Q: How does a binder grip a site where greasy side chains on beta strands lie beside charged groups, so that covering one kind risks burying the other? The target is a YlmC/YmxH family sporulation protein from Eubacteriales, and the binder is a nanobody.

Target sequence: MERFSTLREKQVINICDGKCIGHVFDLVLDCHCGAVCALVVPGCSRLRSYLFGGGEDVVIPWNKVVKIGEDVILVELDHHTPMR

Starting nanobody: QVQLQESGGGLVQAGGSLRLSCAASGNPSAIQEMGWYRQAPGKEREFVAAILRGGETLYADSVKGRFTISRDNAKNTVYLQMNSLKPEDTAVYYCASLTKLYWGQGTQVTVSS

The predicted pose of the binder on its target:
Amino acid sequence: MERFSTLREKQVINICDGKCIGHVFDLVLDCHCGAVCALVVPGCSRLRSYLFGGGEDVVIPWNKVVKIGEDVILVELDHHTPMR
Amino acid sequence: QVQLQESGGGLVQAGGSLRLSCAASGNPSAIQEMGWYRQAPGKEREFVAAILRGGETLYADSVKGRFTISRDNAKNTVYLQMNSLKPEDTAVYYCASLTKLYWGQGTQVTVSS
């Protein structure tokens, strides 16, 4: 069982390339059933964030979450696949 | 600063075995979330295996049943046991700290047919 406060402390790592995406700062919920539908992460790239006025949030569907560890959240994002 | 040093690579015949080591220095907590990646010439780096703080392990489908990741906290070292090696396993193997995103220098593994 995870509190959102502890979830936010974890780094989100794309398992496909080993790169950090960022930390979770928001969730997308389905209020009908109370389910988490997605994690919302600001990008790790400072250049992209700077160029786009704080960056566009990365929305990671829950079915792309591979593992939630103590220090990291591993996700599987295909390169060239748009994130919503 | 954390430094990661891979060792154990080399030339091996198909069907053989190698054991890679990744020794961490500078910060003992760096091995708590560790992964192995590999990159063959002209290809993108790909995930091989990971070990998490609680001892949970993850493997790429291409290596399941053949490779085993493990950790020795006393030696601050993570291992990759590679069995039943195939020529397609030929690559430079990198260890990485997934907590801090540090990379090792890599060790060459060559599997001859």

A: It has to fit the nonpolar surface while leaving the charges with water or a partner. The structures here are computed, and every effect on binding is a judgment drawn from a prediction model's rating of the interface, with nothing measured. Each candidate makes one change to the incumbent, the best nanobody so far. Numbering runs sequentially along each chain, without an antibody scheme.

Q: In CDR1, Gln32 only grazes the target's Asp71. What comes of Gln32 to Asn?

A: The candidate is superior by the score and becomes the incumbent. Asn32 has no lasting target contact, but the binder's Tyr37 now rests on target Ile15, and its Leu98 on target Ile13. The benefit may be indirect, through better seating on those isoleucines.

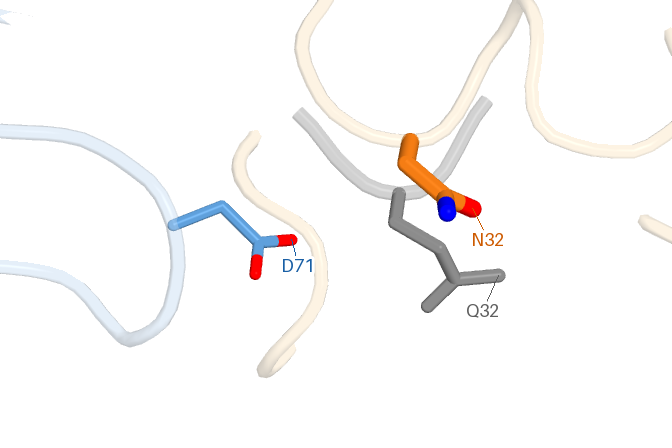
Gln32 to Asn near target Asp71, with the old side chain gray, the new one orange and the target blue. Dashes in these pictures mark polar contacts in a single prediction; the text counts only contacts that most of the models share.

Q: Thr99 in CDR3 lies against target Gln11 and hydrogen-bonds to it through the backbone. What about Thr99 to Asn?

A: The score is about level, so Thr99 stays. Asn99 merely brushes target Gln11, Asp71 and Val72. The binder's Trp103 gains contact with target Gly18 while its Leu98 leaves target Ile13, perhaps an even trade.

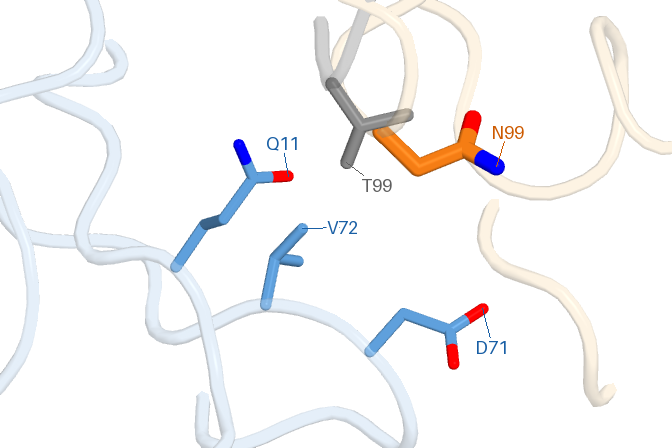
Thr99 to Asn, with target Gln11, Asp71 and Val72.

Q: Framework Leu58 sits against target Val66. How does Leu58 to Gly fare?

A: It is far inferior by the score, and the nanobody can no longer be placed reliably. Glycine removes the whole side chain, probably giving up nonpolar contact and perhaps loosening the binder's strand.

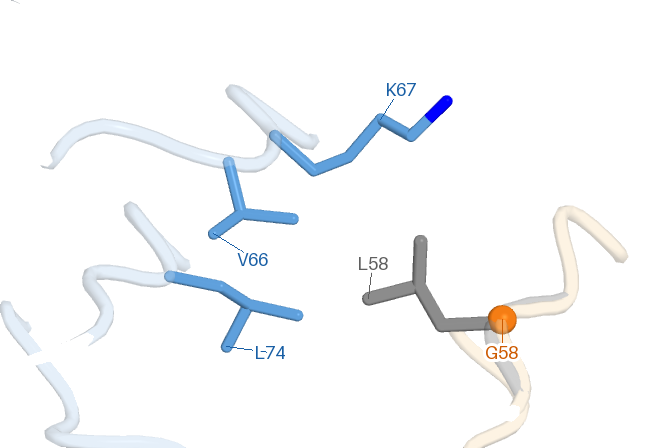
Leu58 to Gly overlaid on the incumbent's pose, with target Val66, Lys67 and Leu74.

Q: In the incumbent, CDR3's Leu101 touches target Cys20. And Leu101 to Val?

A: That is computed to be neutral and is not kept. Val101 has no consistent partner, which suggests the cysteine contact is worth little.

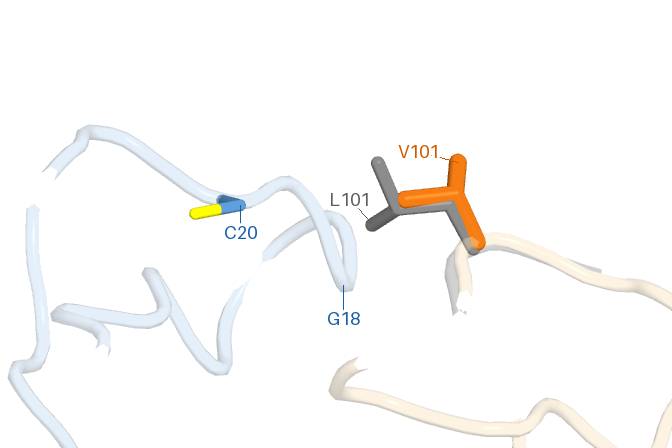
Leu101 to Val, with target Gly18 and Cys20.

Q: Arg53 in CDR2 leans on target Glu70 and forms salt bridges with it and Asp71. What does Arg53 to Lys do?

A: It makes little difference to the score, and arginine remains. Lys53 still touches Glu70 but forms neither bridge. A positive charge near this acidic loop may be enough without exact pairing.

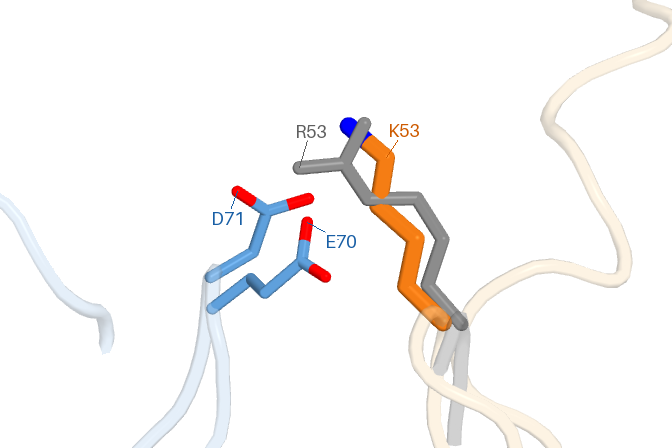
Arg53 to Lys, with target Glu70 and Asp71.

Q: Back at Thr99, with its backbone bond to target Gln11, what about Thr99 to Tyr?

A: The change is computed to be unfavorable. Tyr99 lies on target Asp71 and Val72 instead of Gln11. The binder's Leu101 replaces its Leu98 on target Ile13, and its Trp103 meets target Gly18. Asparagine also gives up the hydrogen bond, at no net cost, so the ring's bulk is the likelier problem.

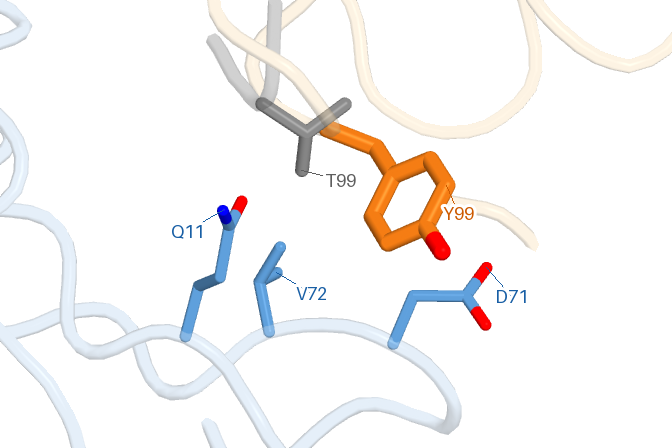
Thr99 to Tyr, with target Gln11, Asp71 and Val72.

Q: Glu33 in CDR1 contacts target Val72 and Asp71, putting two negative charges close together. What happens with Glu33 to Leu?

A: This candidate is inferior by the score and yields no trustworthy pose. Removing the apparent repulsion does not pay. The position may need a polar or acidic group, or leucine's shape may fit badly.

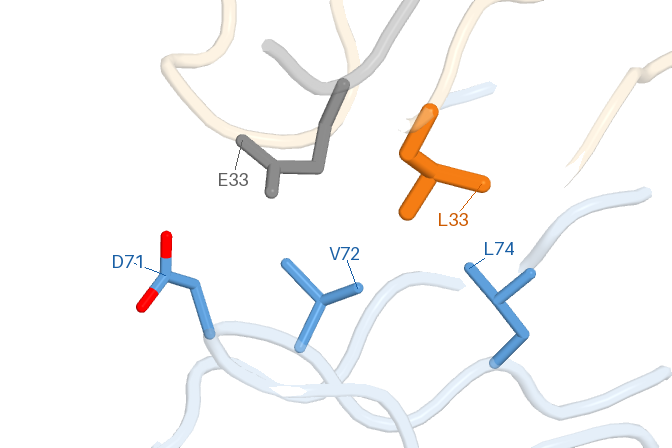
Glu33 to Leu, with target Asp71, Val72 and Leu74.

Q: Glu56 in CDR2 skims target Lys67, Ile68 and Gly69. How about Glu56 to Asp?

A: The two come out about even, so the incumbent stands. Asp56 settles against Lys67, and either acid plausibly suits that positive neighbor.

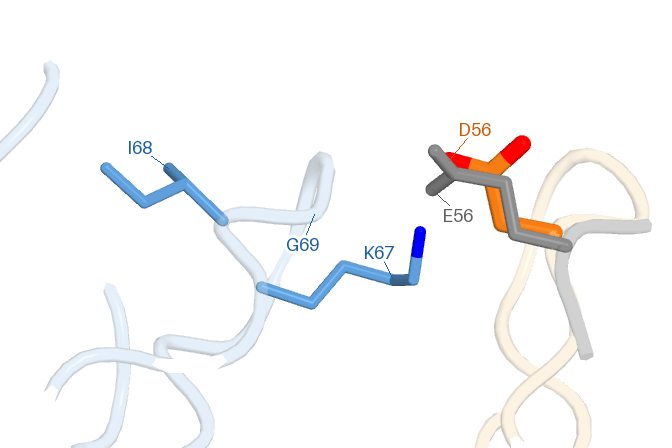
Glu56 to Asp, with target Lys67, Ile68 and Gly69.

Q: Ala30 in CDR1 has no regular contact with the target. What does Ala30 to Val bring?

A: No real movement in the score, and alanine stays. Val30 finds no partner either, so its extra carbons presumably cover nothing on the target.

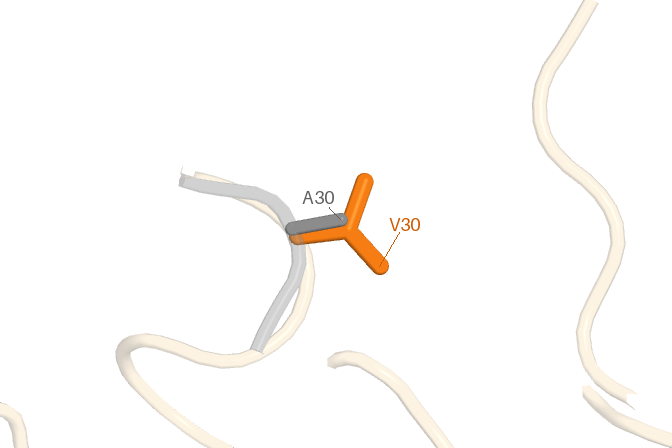
Ala30 to Val, with no target residue near enough to draw.

Q: Returning to Glu56, at the edge of target Lys67, Ile68 and Gly69, what of Glu56 to Met?

A: Methionine is inferior by the score. It lies against Lys67, as aspartate does, so contact alone cannot explain the result. The likely cost is losing the negative charge beside the lysine.

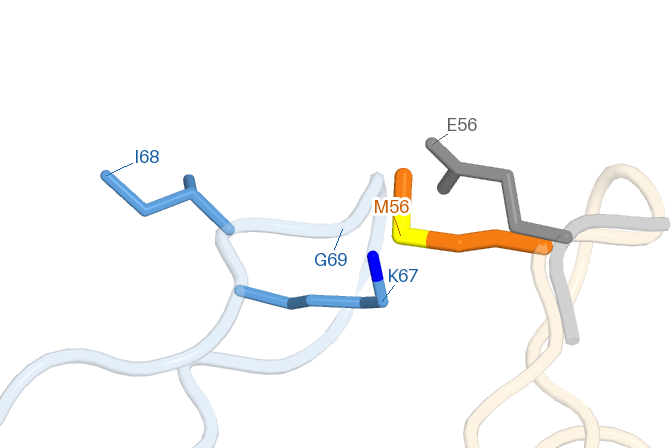
Glu56 to Met, with target Lys67, Ile68 and Gly69.

Q: Leu98 in CDR3 presses on target Ile13. What follows from Leu98 to Ser?

A: It is computed to be strongly unfavorable, and no dependable arrangement of the complex emerges. A small, polar serine probably cannot cover the isoleucine as leucine does.

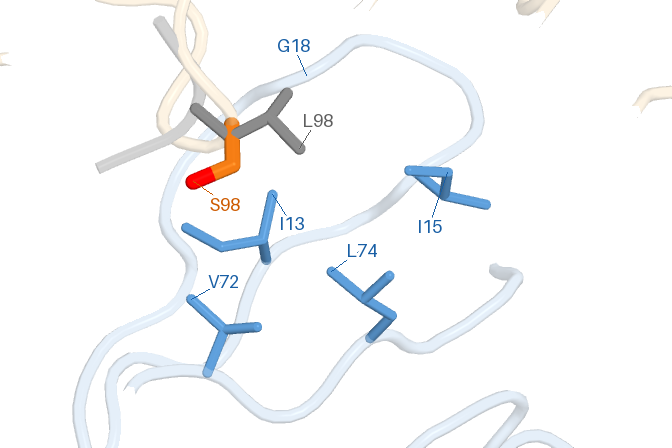
Leu98 to Ser overlaid on the incumbent's pose, with target Ile13, Ile15, Gly18, Val72 and Leu74.

Q: Leu52 in CDR2 nestles against target Val72 and Leu74. And Leu52 to Ile?

A: It roughly ties with the incumbent, which keeps leucine. Ile52 holds both contacts, and the binder's Leu58 also reaches target Ile15. This patch seems to accept either branching pattern in a nonpolar side chain of this size.

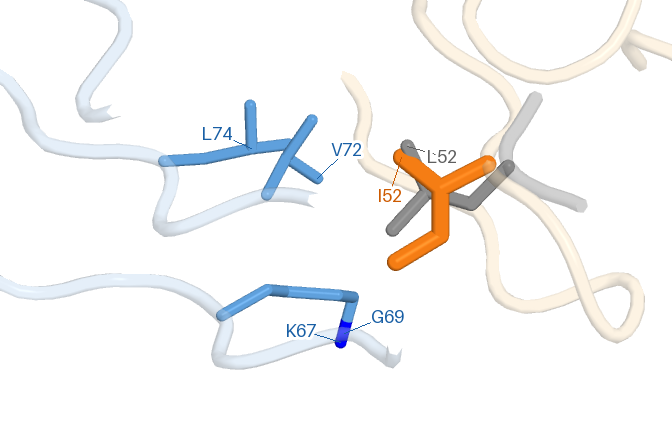
Leu52 to Ile, with target Lys67, Gly69, Val72 and Leu74.

Q: Glu33 still lies against target Asp71 and Val72. How does Glu33 to Asp compare?

A: Aspartate is superior by the score and joins Asn32 in the new incumbent. It touches the same residues and is still near Asp71's like charge, so the contacts do not explain the gain. Given the leucine result, a compact polar side chain may simply fit best.

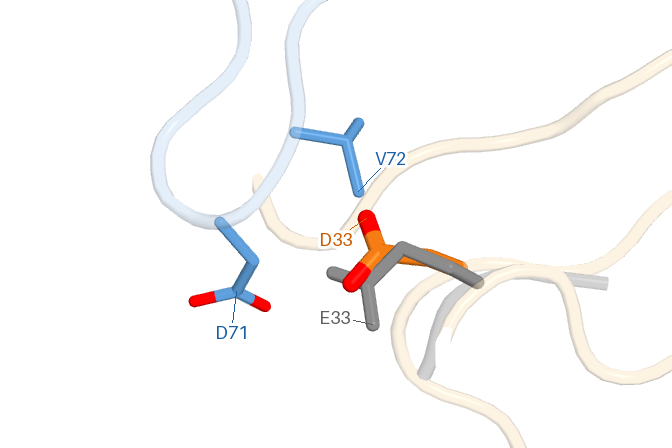
Glu33 to Asp, with target Asp71 and Val72.

Q: The binder's Leu52 now touches target Lys67 as well as Val72 and Leu74. What about Leu52 to Arg?

A: By the score it is inferior by a wide margin, and its placement is uncertain. Arginine would bring a long, charged group onto nonpolar surface beside a positive lysine, and either mismatch could be responsible.

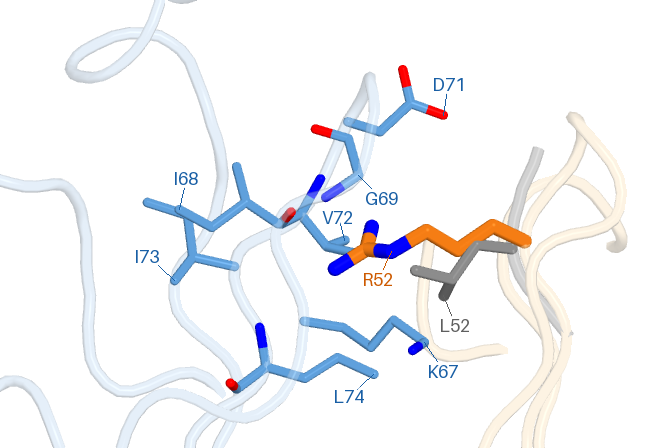
Leu52 to Arg overlaid on the incumbent's pose, with target residues including Lys67, Asp71, Val72 and Leu74.

Q: Ile31 in CDR1 makes no persistent target contact. What does Ile31 to Leu do?

A: The result is essentially unchanged, and isoleucine is retained. Leu31 does not engage the target either. The binder's Asp33 stops resting on target Asp71, with no evident consequence.

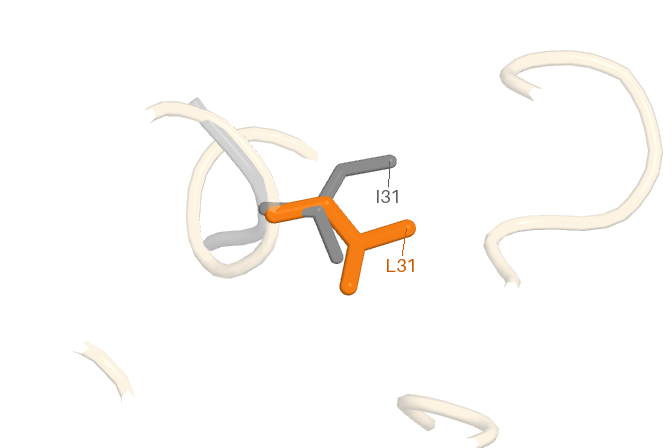
Ile31 to Leu, with no target residue within drawing range.

Q: By now the binder's Leu101 only brushes target Gly18 and Cys20. What comes of Leu101 to Gly?

A: This change is computed to be favorable and is carried forward with Asn32 and Asp33. Gly101 has no stable target contact, and the binder's Asp33 eases off target Asp71, though that also happens without benefit in the previous candidate. Since valine here is neutral, the gain may come from glycine's backbone freedom or from shedding the side chain entirely.

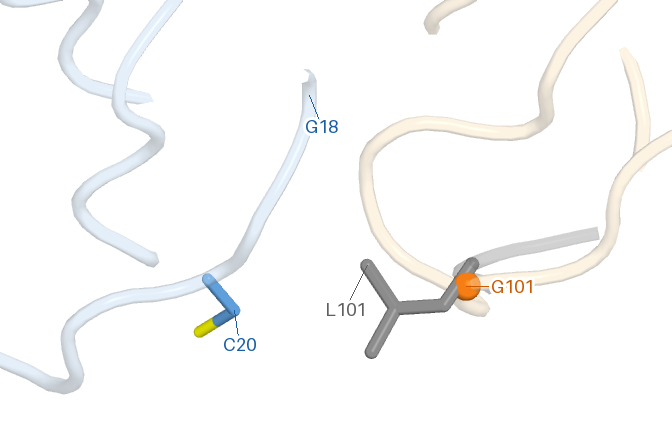
Leu101 to Gly, with target Gly18 and Cys20.

Q: With Leu52 still against target Lys67, Val72 and Leu74, how does Leu52 to His fare?

A: Histidine is computed to be highly unfavorable, leaving no credible pose to inspect. Its flat, polar ring probably matches this patch poorly, consistent with isoleucine being tolerated and arginine not.

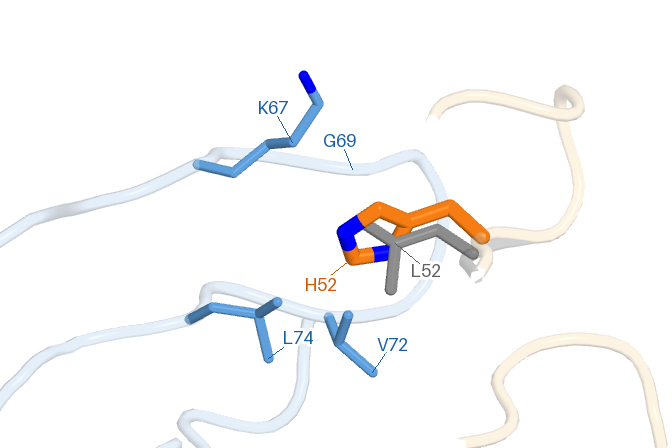
Leu52 to His, with target Lys67, Gly69, Val72 and Leu74.

Q: Ile31 remains without a target partner. What does Ile31 to Leu do alongside Gly101?

A: Again the score hardly moves, and the incumbent holds. Leu31 gains no firm contact, so the choice between these isomers appears unimportant to the interface.

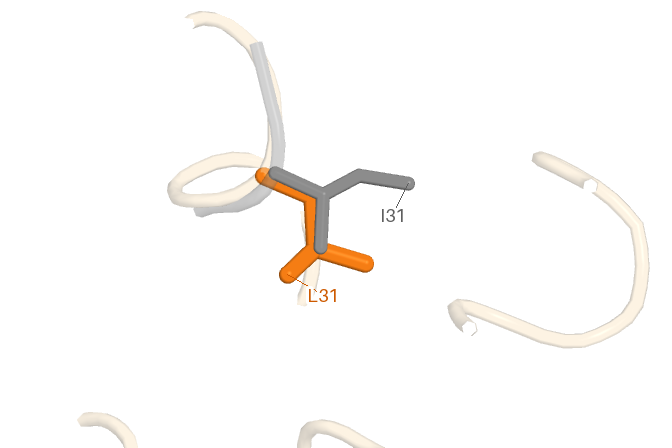
Ile31 to Leu, with no target residue close enough to appear.

Q: Met34 in CDR1 also lacks a settled target contact. What about Met34 to Val?

A: It is computed to be neutral, so methionine stays. Val34 likewise has no sustained contact, probably because this position faces into the nanobody's own fold.

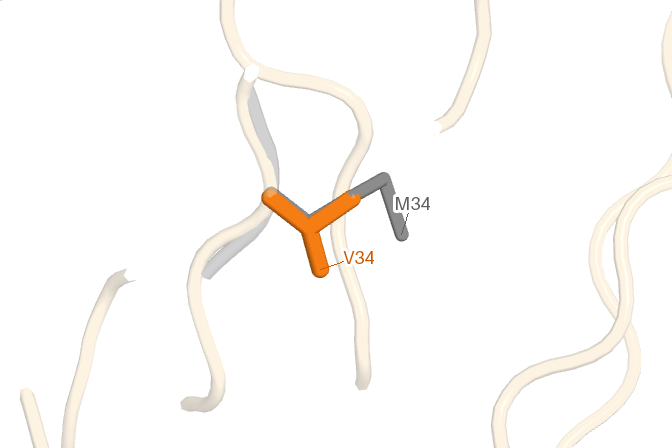
Met34 to Val, with no target residue nearby to show.

Q: Which design is best overall?

A: The one combining Gln32 to Asn, Glu33 to Asp and Leu101 to Gly. It is far superior to the start by the score, although its predicted interface is only moderately confident.

Its sequence is: QVQLQESGGGLVQAGGSLRLSCAASGNPSAINDMGWYRQAPGKEREFVAAILRGGETLYADSVKGRFTISRDNAKNTVYLQMNSLKPEDTAVYYCASLTKGYWGQGTQVTVSS

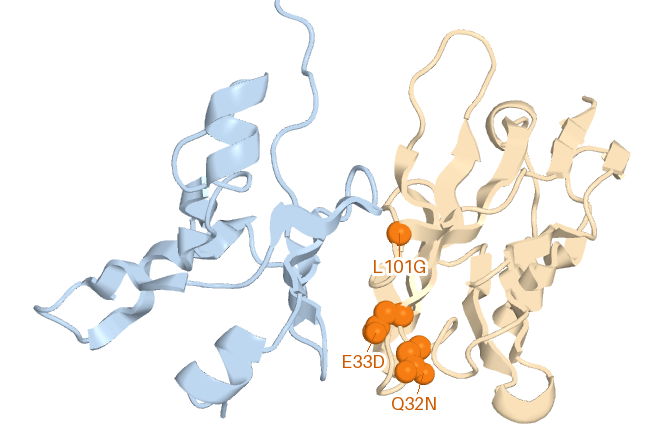
The whole final complex, with the target pale blue, the binder pale orange and the side chains that differ from the start as orange spheres.

Q: What does this target want from a binder?

A: The predictions favor aliphatic cover for its nonpolar surface. In the final model, the binder's Leu52 lies on target Lys67, Val72 and Leu74, its Leu58 on target Ile15 and Lys67, and its Leu98 on target Ile13. The largest losses in predicted binding all occur at these leucines, though isoleucine serves at 52.

Other framework residues add contacts that no candidate tests. Tyr37 hydrogen-bonds to the backbone of target Ile15 and Gly18, Phe47 touches target Ile15, and Glu44 hydrogen-bonds to target His80.

Around that core, the predictions favor a short aspartate at binder position 33 and an acid at 56 beside target Lys67, and they accept arginine or lysine at 53 beside target Glu70. They also prefer asparagine at 32 and glycine at 101, though neither holds the target directly. They disfavor arginine or histidine at 52, stripping 58 to glycine or 98 to serine, swapping the acids at 33 and 56 for greasy side chains, and a bulky ring at 99.